# Reading the interface between a nanobody and a RelE/ParE family toxin

The target was a bacterial toxin of the RelE/ParE family, from a type II toxin-antitoxin system.

Target sequence: MKPVHFVGSSREDLRELPESVQETSGFQLFKVQQGKEPDDWKPMPTVGAGVQEIRVREASGAYRVFYVAKFQEAVYVLHVFEKRSQKTA

Starting nanobody: QVQLQESGGGLVQAGGSLRLSCAASERDFVVLSFGWFRQAPGREREFLAQITWFLGRTYYAESVKDRTTISRDNAKNTVYLEMNNLNADDTGIYFCAARRFKYNVRRGEVDYWGQGTQVTVSS

Backbone model:
């Protein structure tokens, strides 16, 4: 099972999200490490070749984990964020 | 079916240090969050520290945080507890605990307990 490597600030960004989001993201990345697909994902070719996003939706918000898994040595987590919807009053 | 095996207990002098190990099966280690607990005679089991599975975050009981370190070595499938500046109140049975896929070991249901290892602090 190949390891997960965090690029840039992605580890710290994930650590700032709710613990349930961290648990869910970890579980989805564990599936990717085993060669399986996340439960809810989408390709992101505009970000880069082989880049995909895990989509995590909870009562606290919608979150995204961008990763690439095509390399044999590791699954790389590139970017993590909350997808914000904002209604201006 | 996770088996947790504590080691490193025994007699330690006051002012000394302890280093406990908890070995787990290779198959399950990477998805387990771990906690260390202890039980002094006549007292309830006390949370000491935890380390989460995915991101390796550490949390400590306030009473011991200044002298305690939890760590994990994924290559050896082992979790460690170090505690310095021991005193008689640290005497007790130390337990490794684990929870699958969940972070919070100190608040939630523990899935697996070790058998415990005795630590006795002499004055």
């Amino acid at each position: 099972m190949k390891p997960v490597h965090f690029v840039g600030s992605s580890r710290e960004d994930l650590r700032e999200l709710p613990e349930s989001v961290q648990e869910t993201s970890g579980f989805q990345l564990f599936k990717v490490q085993q060669g399986k697909e996340p439960d809810d994902w989408k390709p992101m070719p505009t970000v880069g070749a082989g880049v995909q996003e895990i989509r995590v939706r909870e009562a606290s918000g919608a979150y995204r984990v961008f990763y690439v898994a095509k390399f044999q040595e590791a699954v790389y987590v590139l970017h993590v964020f909350e997808k914000r919807s904002q209604k201006t009053a | 079916q996770v088996q947790l095996q504590e080691s490193g207990g025994g007699l330690v002098q006051a002012g000394g240090s302890l280093r406990l190990s908890c070995a787990a099966s290779e198959r399950d280690f990477v998805v387990l969050s771990f906690g260390w607990f202890r039980q002094a005679p006549g007292r309830e089991r006390e949370f000491l520290a935890q380390i989460t599975w995915f991101l390796g975050r550490t949390y400590y009981a306030e009473s011991v945080k200044d002298r305690t370190t939890i760590s994990r070595d994924n290559a050896k499938n082992t979790v460690y507890l170090e505690m310095n500046n021991l005193n008689a109140d640290d005497t007790g049975i130390y337990f490794c605990a684990a929870r699958r896929f969940k972070y919070n070991v100190r608040r939630g249901e523990v899935d697996y307990w070790g058998q415990g290892t005795q630590v006795t602090v002499s004055s």

The site was mostly helical. It offered hydrophobic surface at F6, L14, F27, L29 and F30, around the small G26, and polar side chains at R11, R15, E19, Q22 and E23. Residues are numbered sequentially along each chain, without an antibody numbering scheme.

Each design was made from, and compared with, the best one so far, called the parent sequence. All structures and binding effects here were computed, and only experiments could confirm them.

## 1. F54→L + G56→D + Y103→K

After F54→L + G56→D + Y103→K, predicted affinity was far lower, and the nanobody could not be placed reliably. In the parent, CDR2's F54 had rested against target F6, L14, Q22, S25, G26 and L29, while G56 only grazed target R11. CDR3's Y103 had lain along target E19, Q22 and E23. Losing either ring could have been costly, but the edits could not be separated.

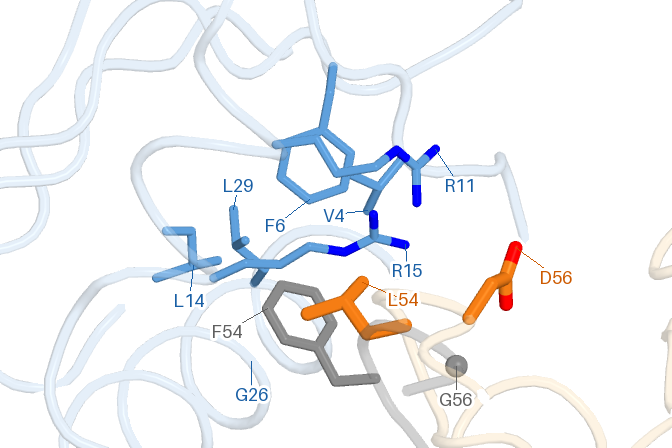
F54→L and G56→D near target F6, R11, L14 and L29, with old side chains gray, new ones orange and target residues blue. Only one of the repeated predictions is pictured each time, with dashes for its possible hydrogen bonds; the description keeps to bonds found in a majority of the models.

## 2. F54→D

Due to F54→D alone, the predicted interaction was severely undermined, again with no trustworthy pose. Aspartate put a short, charged group where a ring had met target F6, L14 and L29. Taking a charge out of water is expensive, and this greasy patch probably offered nothing in return.

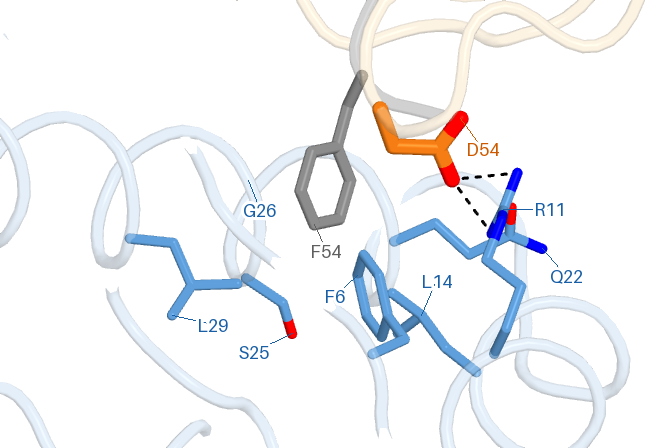
F54→D with target F6, L14, G26 and L29.

## 3. Y103→F + N104→R + R107→E

Grafting Y103→F + N104→R + R107→E onto CDR3 improved the modelled grip, and this design became the parent sequence. The binder's F103 kept tyrosine's contacts with target E19, Q22 and E23, including the backbone hydrogen bond to E23, so the hydroxyl looked dispensable. Where N104 had only brushed target E23, R104 formed a salt bridge with target E19. Position 107 stayed clear of the target.

Elsewhere, the binder's W53 reached target F30 and its R57 hydrogen-bonded to target Q22, while L55 lost side-chain contact with target R15. The new charge pair was a plausible source of the gain, though it was not tested alone.

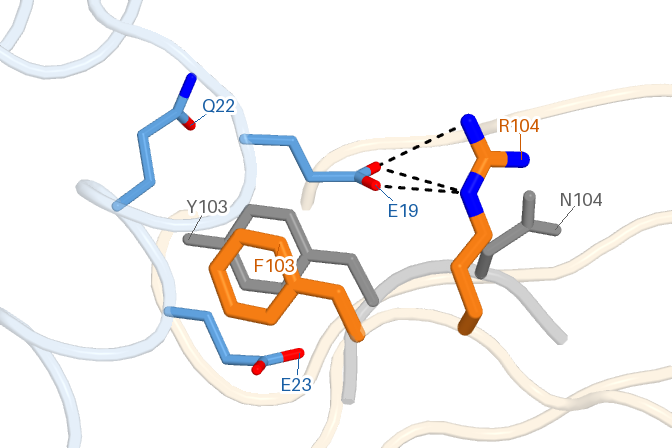
Y103→F and N104→R with target E19, Q22 and E23.

## 4. W53→Y + F54→Q + L55→F

The thing to know about W53→Y + F54→Q + L55→F is that it greatly weakened the predicted interaction, leaving no dependable pose. In the parent's CDR2, W53 had covered target G26, F27 and F30, and L55 had nestled against target F6, R11, L14 and Q22. Making the binder's position 54 polar echoed design 2, although reshaping its neighbours may also have hurt.

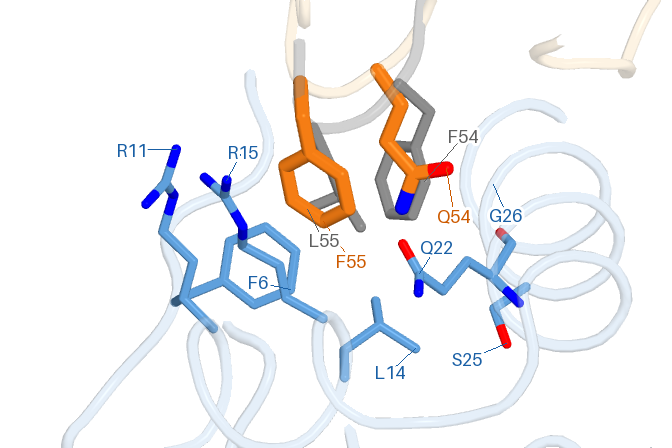
L55→F and F54→Q with target F6, R11, L14 and Q22.

## 5. R104→I

When it came to R104→I, predicted binding got much worse. Isoleucine could not replace the salt bridge to target E19 and made no lasting contact. The links from binder W53 to target F30 and from binder R57 to target Q22 also disappeared. This suggested that a long, positive side chain suited the acidic edge of the site.

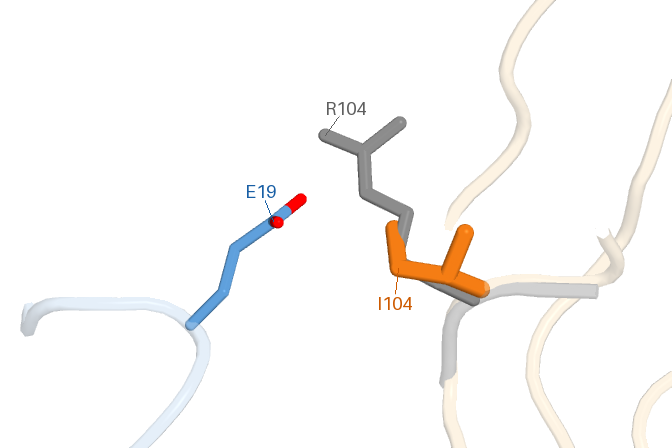
R104→I with target E19.

## 6. L55→G + R57→S + F101→G

After L55→G + R57→S + F101→G, computed affinity was far lower. The binder's G55 kept the backbone hydrogen bonds to target R11 and R15 but lost all of leucine's packing. S57 hydrogen-bonded to target R15 but no longer to Q22. In CDR3, G101 gave up the contact with target F27 and F30. So much side-chain surface went at once that no single edit could be blamed.

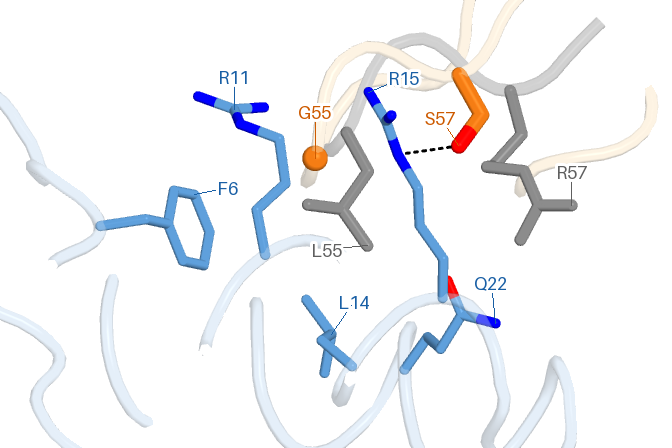
L55→G and R57→S with target F6, R11, L14, R15 and Q22.

## 7. F101→D

Due to F101→D, the modelled interaction was undermined. The binder's phenylalanine had sat against the rings of target F27 and F30, whereas aspartate merely skimmed F27 and E23. Binder W53 also lost target F30, and F54 and L55 lost target Q22. A negative charge was probably a poor match for aromatic rings and a nearby glutamate.

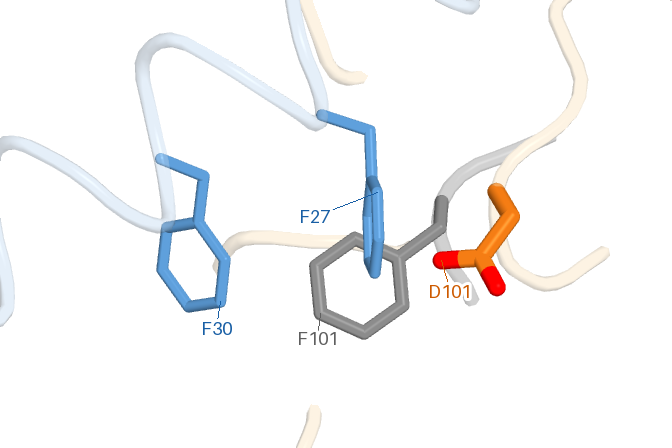
F101→D with target F27 and F30.

## 8. R57→K

Grafting R57→K onto CDR2 improved the predicted grip, giving a new parent sequence. Arginine had hydrogen-bonded to the backbone of target R15, but had also held its charge close to that residue's own. Lysine gave up that bond and avoided the close approach, while still touching R15 and hydrogen-bonding to target Q22. Reduced repulsion may have helped in this setting.

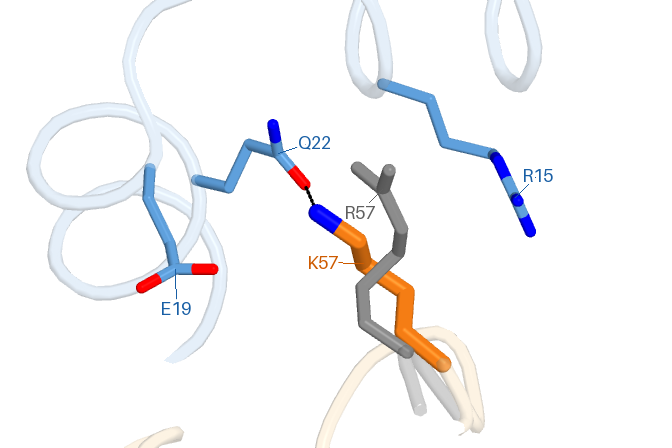
R57→K with target R15, E19 and Q22.

## 9. V30→S + F34→M + G56→D

The thing to know about V30→S + F34→M + G56→D is that it strengthened the predicted interaction, so all three edits passed into the parent sequence. In CDR1, S30 grazed target M1 just as valine had, and position 34 remained away from the target. The binder's D56 came lightly against target R11, a complementary charge, and K57 settled against target Q22. These small shifts did not clearly explain the gain.

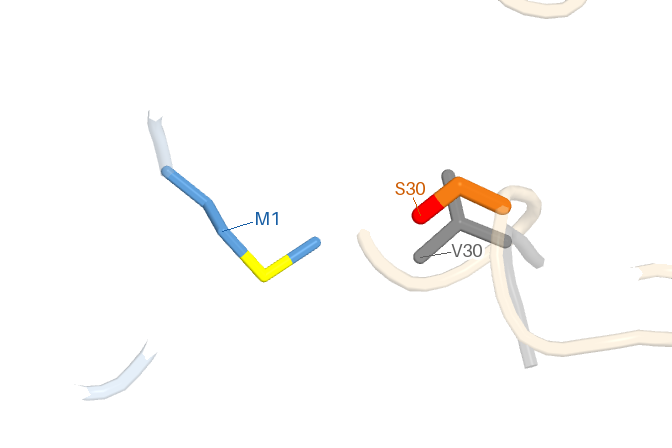
V30→S with target M1.

## 10. K57→P

As for K57→P, modelled binding got much worse. Proline touched target R15 but lost lysine's packing and hydrogen bond with target Q22. The binder's L55 also lost its backbone bond to target R15, and W53 lost target F30. Proline restricts the backbone, so it may have distorted CDR2 as well as removing a hydrogen-bond donor.

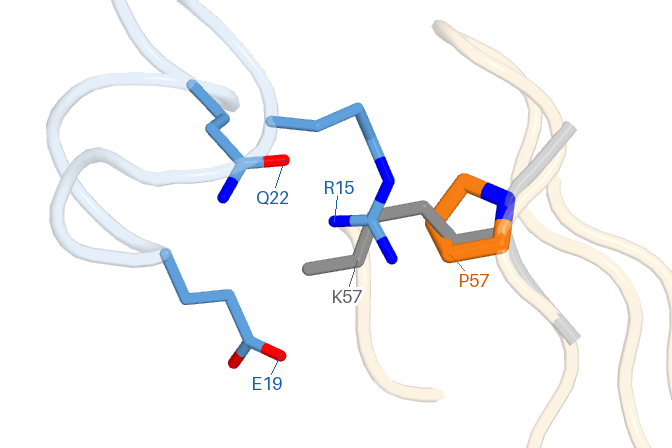
K57→P with target R15, E19 and Q22.

## 11. L55→S

After L55→S, predicted affinity was far lower. Serine kept the backbone bonds to target R11 and R15 and added a hydrogen bond to target Q22, but leucine's packing against target F6, R11, L14 and Q22 was gone. The binder's D56 gained a salt bridge with target R11, while K57 let go of target Q22. The new polar contacts apparently could not replace the hydrophobic fit.

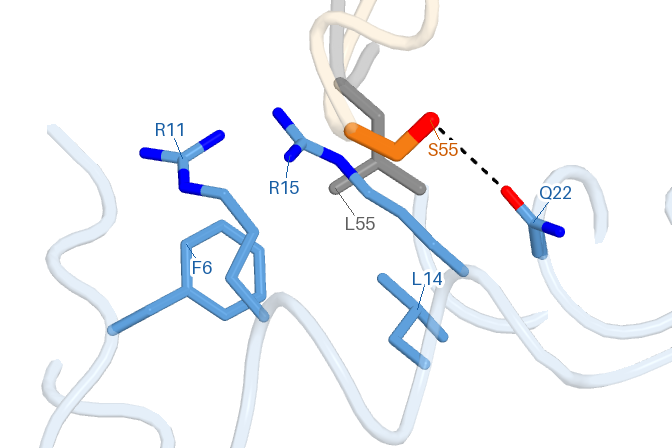
L55→S with target F6, R11, L14, R15 and Q22.

## 12. F54→V + L55→P + Y59→N

Due to F54→V + L55→P + Y59→N, the computed interaction was badly undermined. The binder's V54 reached only target F6, losing L14, G26 and L29. P55 touched target L14 and R15 but made neither backbone hydrogen bond, and N59 lost tyrosine's bond to target E19. Hydrophobic character alone seemed insufficient without reach and backbone geometry, though each edit's share was unknown.

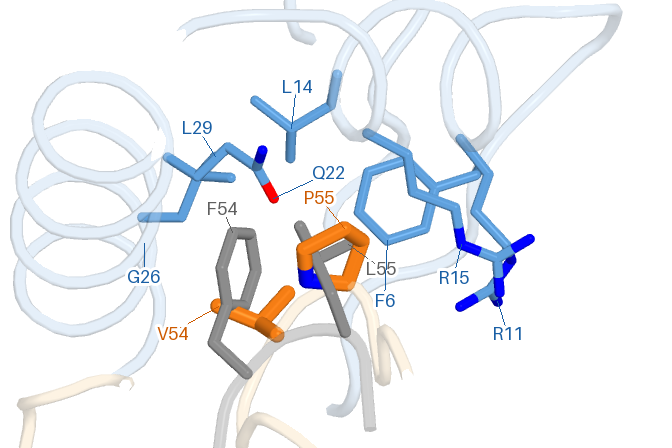
L55→P and F54→V with target F6, R11, L14, R15 and L29.

## 13. L55→G

Grafting L55→G alone onto the parent sequence greatly loosened the predicted grip, and the nanobody shifted position. Glycine held no contact with the target. Binder W53 left target G26 and F27, and V31 left target F30, while binder D28 found target P3, V4 and Q33. Together with the serine result, this suggested that leucine helped anchor the whole pose.

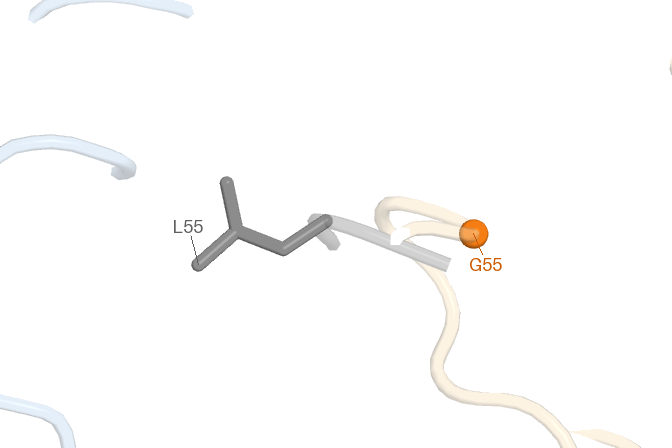
L55→G, with the old binder laid onto the new pose and no target residue close enough to be drawn.

## 14. K57→R

The thing to know about K57→R is that it left the predicted interaction about the same, and the parent kept lysine. Arginine traded the contacts with target Q22 for packing and a hydrogen bond with the backbone of target R15, bringing the like charges close again. This tempered the lesson of design 8: lysine's advantage apparently depended on the surrounding sequence, and the repulsion could be tolerated.

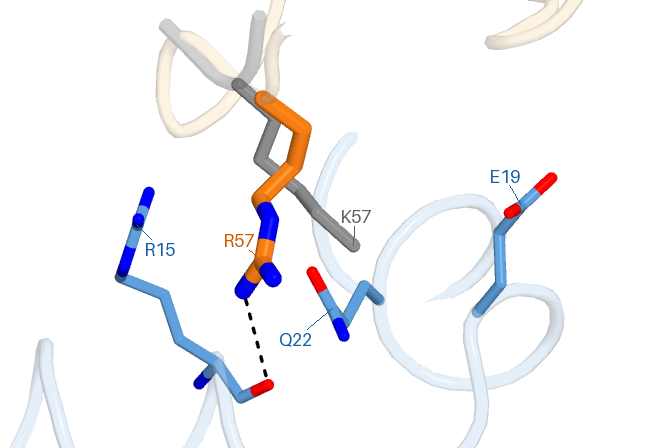
K57→R with target R15, E19 and Q22.

## 15. S30→P + F54→W + F103→L

With S30→P + F54→W + F103→L, predicted binding got worse. The binder's W54 kept phenylalanine's partners and added target Q22 and S25, with a hydrogen bond to the Q22 backbone. L103 preserved the contacts with target E19, Q22 and E23, and P30 lost a faint touch on target M1. However, binder W53 lost target F27 and F30, and L55 lost its backbone bond to target R11. The larger ring may have displaced its neighbours, but the other edits could also have contributed.

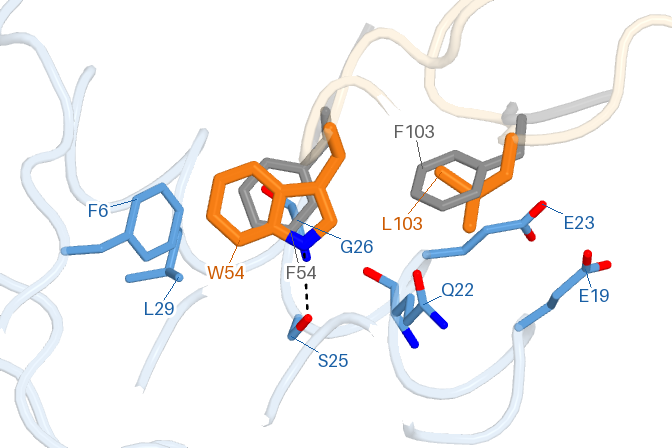
F54→W and F103→L with target F6, E19, Q22, E23 and L29.

## 16. K57→Y

After K57→Y, modelled affinity was lower. Tyrosine retained the hydrogen bond to target Q22 and lay against both R15 and Q22. Next door, binder L55 lost its backbone bond to target R15 and its contact with Q22. As with proline, a less flexible residue may have unsettled this part of CDR2.

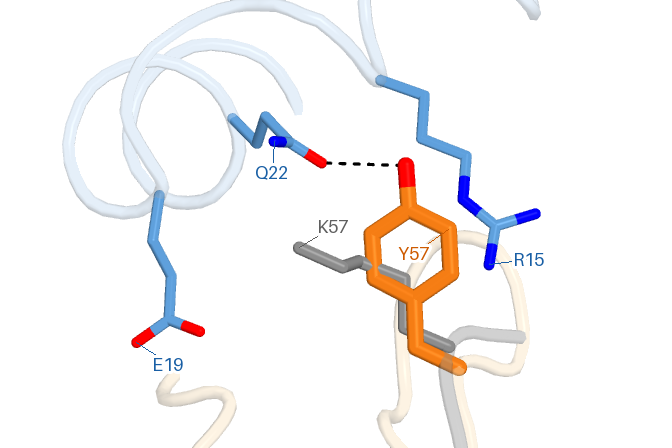
K57→Y with target R15, E19 and Q22.

## The best design and what the target wants

Design 9 was the best overall, with a confidently modelled interface and far better predicted binding than the start. It carried V30→S + F34→M + G56→D + R57→K + Y103→F + N104→R + R107→E.

Its sequence: QVQLQESGGGLVQAGGSLRLSCAASERDFSVLSMGWFRQAPGREREFLAQITWFLDKTYYAESVKDRTTISRDNAKNTVYLEMNNLNADDTGIYFCAARRFKFRVREGEVDYWGQGTQVTVSS

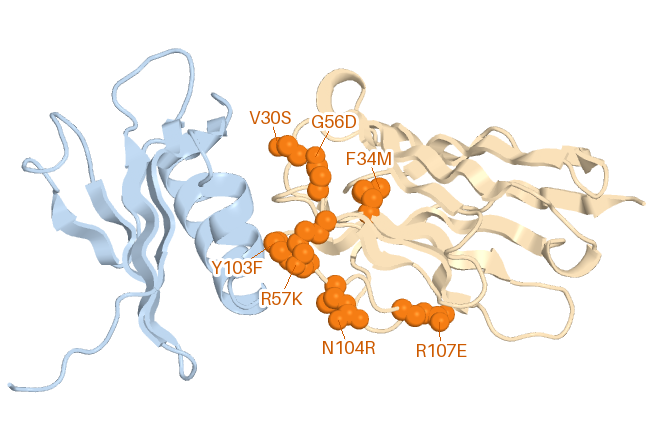
The whole final complex, with the target pale blue, the binder pale orange and side chains that differ from the start as orange spheres.

The predictions favored a well-fitted hydrophobic core. The binder's F54 and L55 covered the patch around target F6 and L14, with the backbone of L55 bonding to target R11 and R15. Binder W53 and F101 laid aromatic rings against target F27 and F30, and V31 joined them at F30.

Around that core, the predictions favored a long, flexible lysine or arginine at binder position 57 and arginine over isoleucine at 104, although the R104 salt bridge was not a steady feature of the final model. The best design also kept Y59 bonded to target E19, K102 paired with target E23, and a ring at 103 along target E19, Q22 and E23, though none of these was tested alone.

The predictions argued against aspartate at binder positions 54 and 101, serine or glycine at 55, and proline or tyrosine at 57. Above all, they discouraged giving up hydrophobic fit in the core, even in exchange for new hydrogen bonds.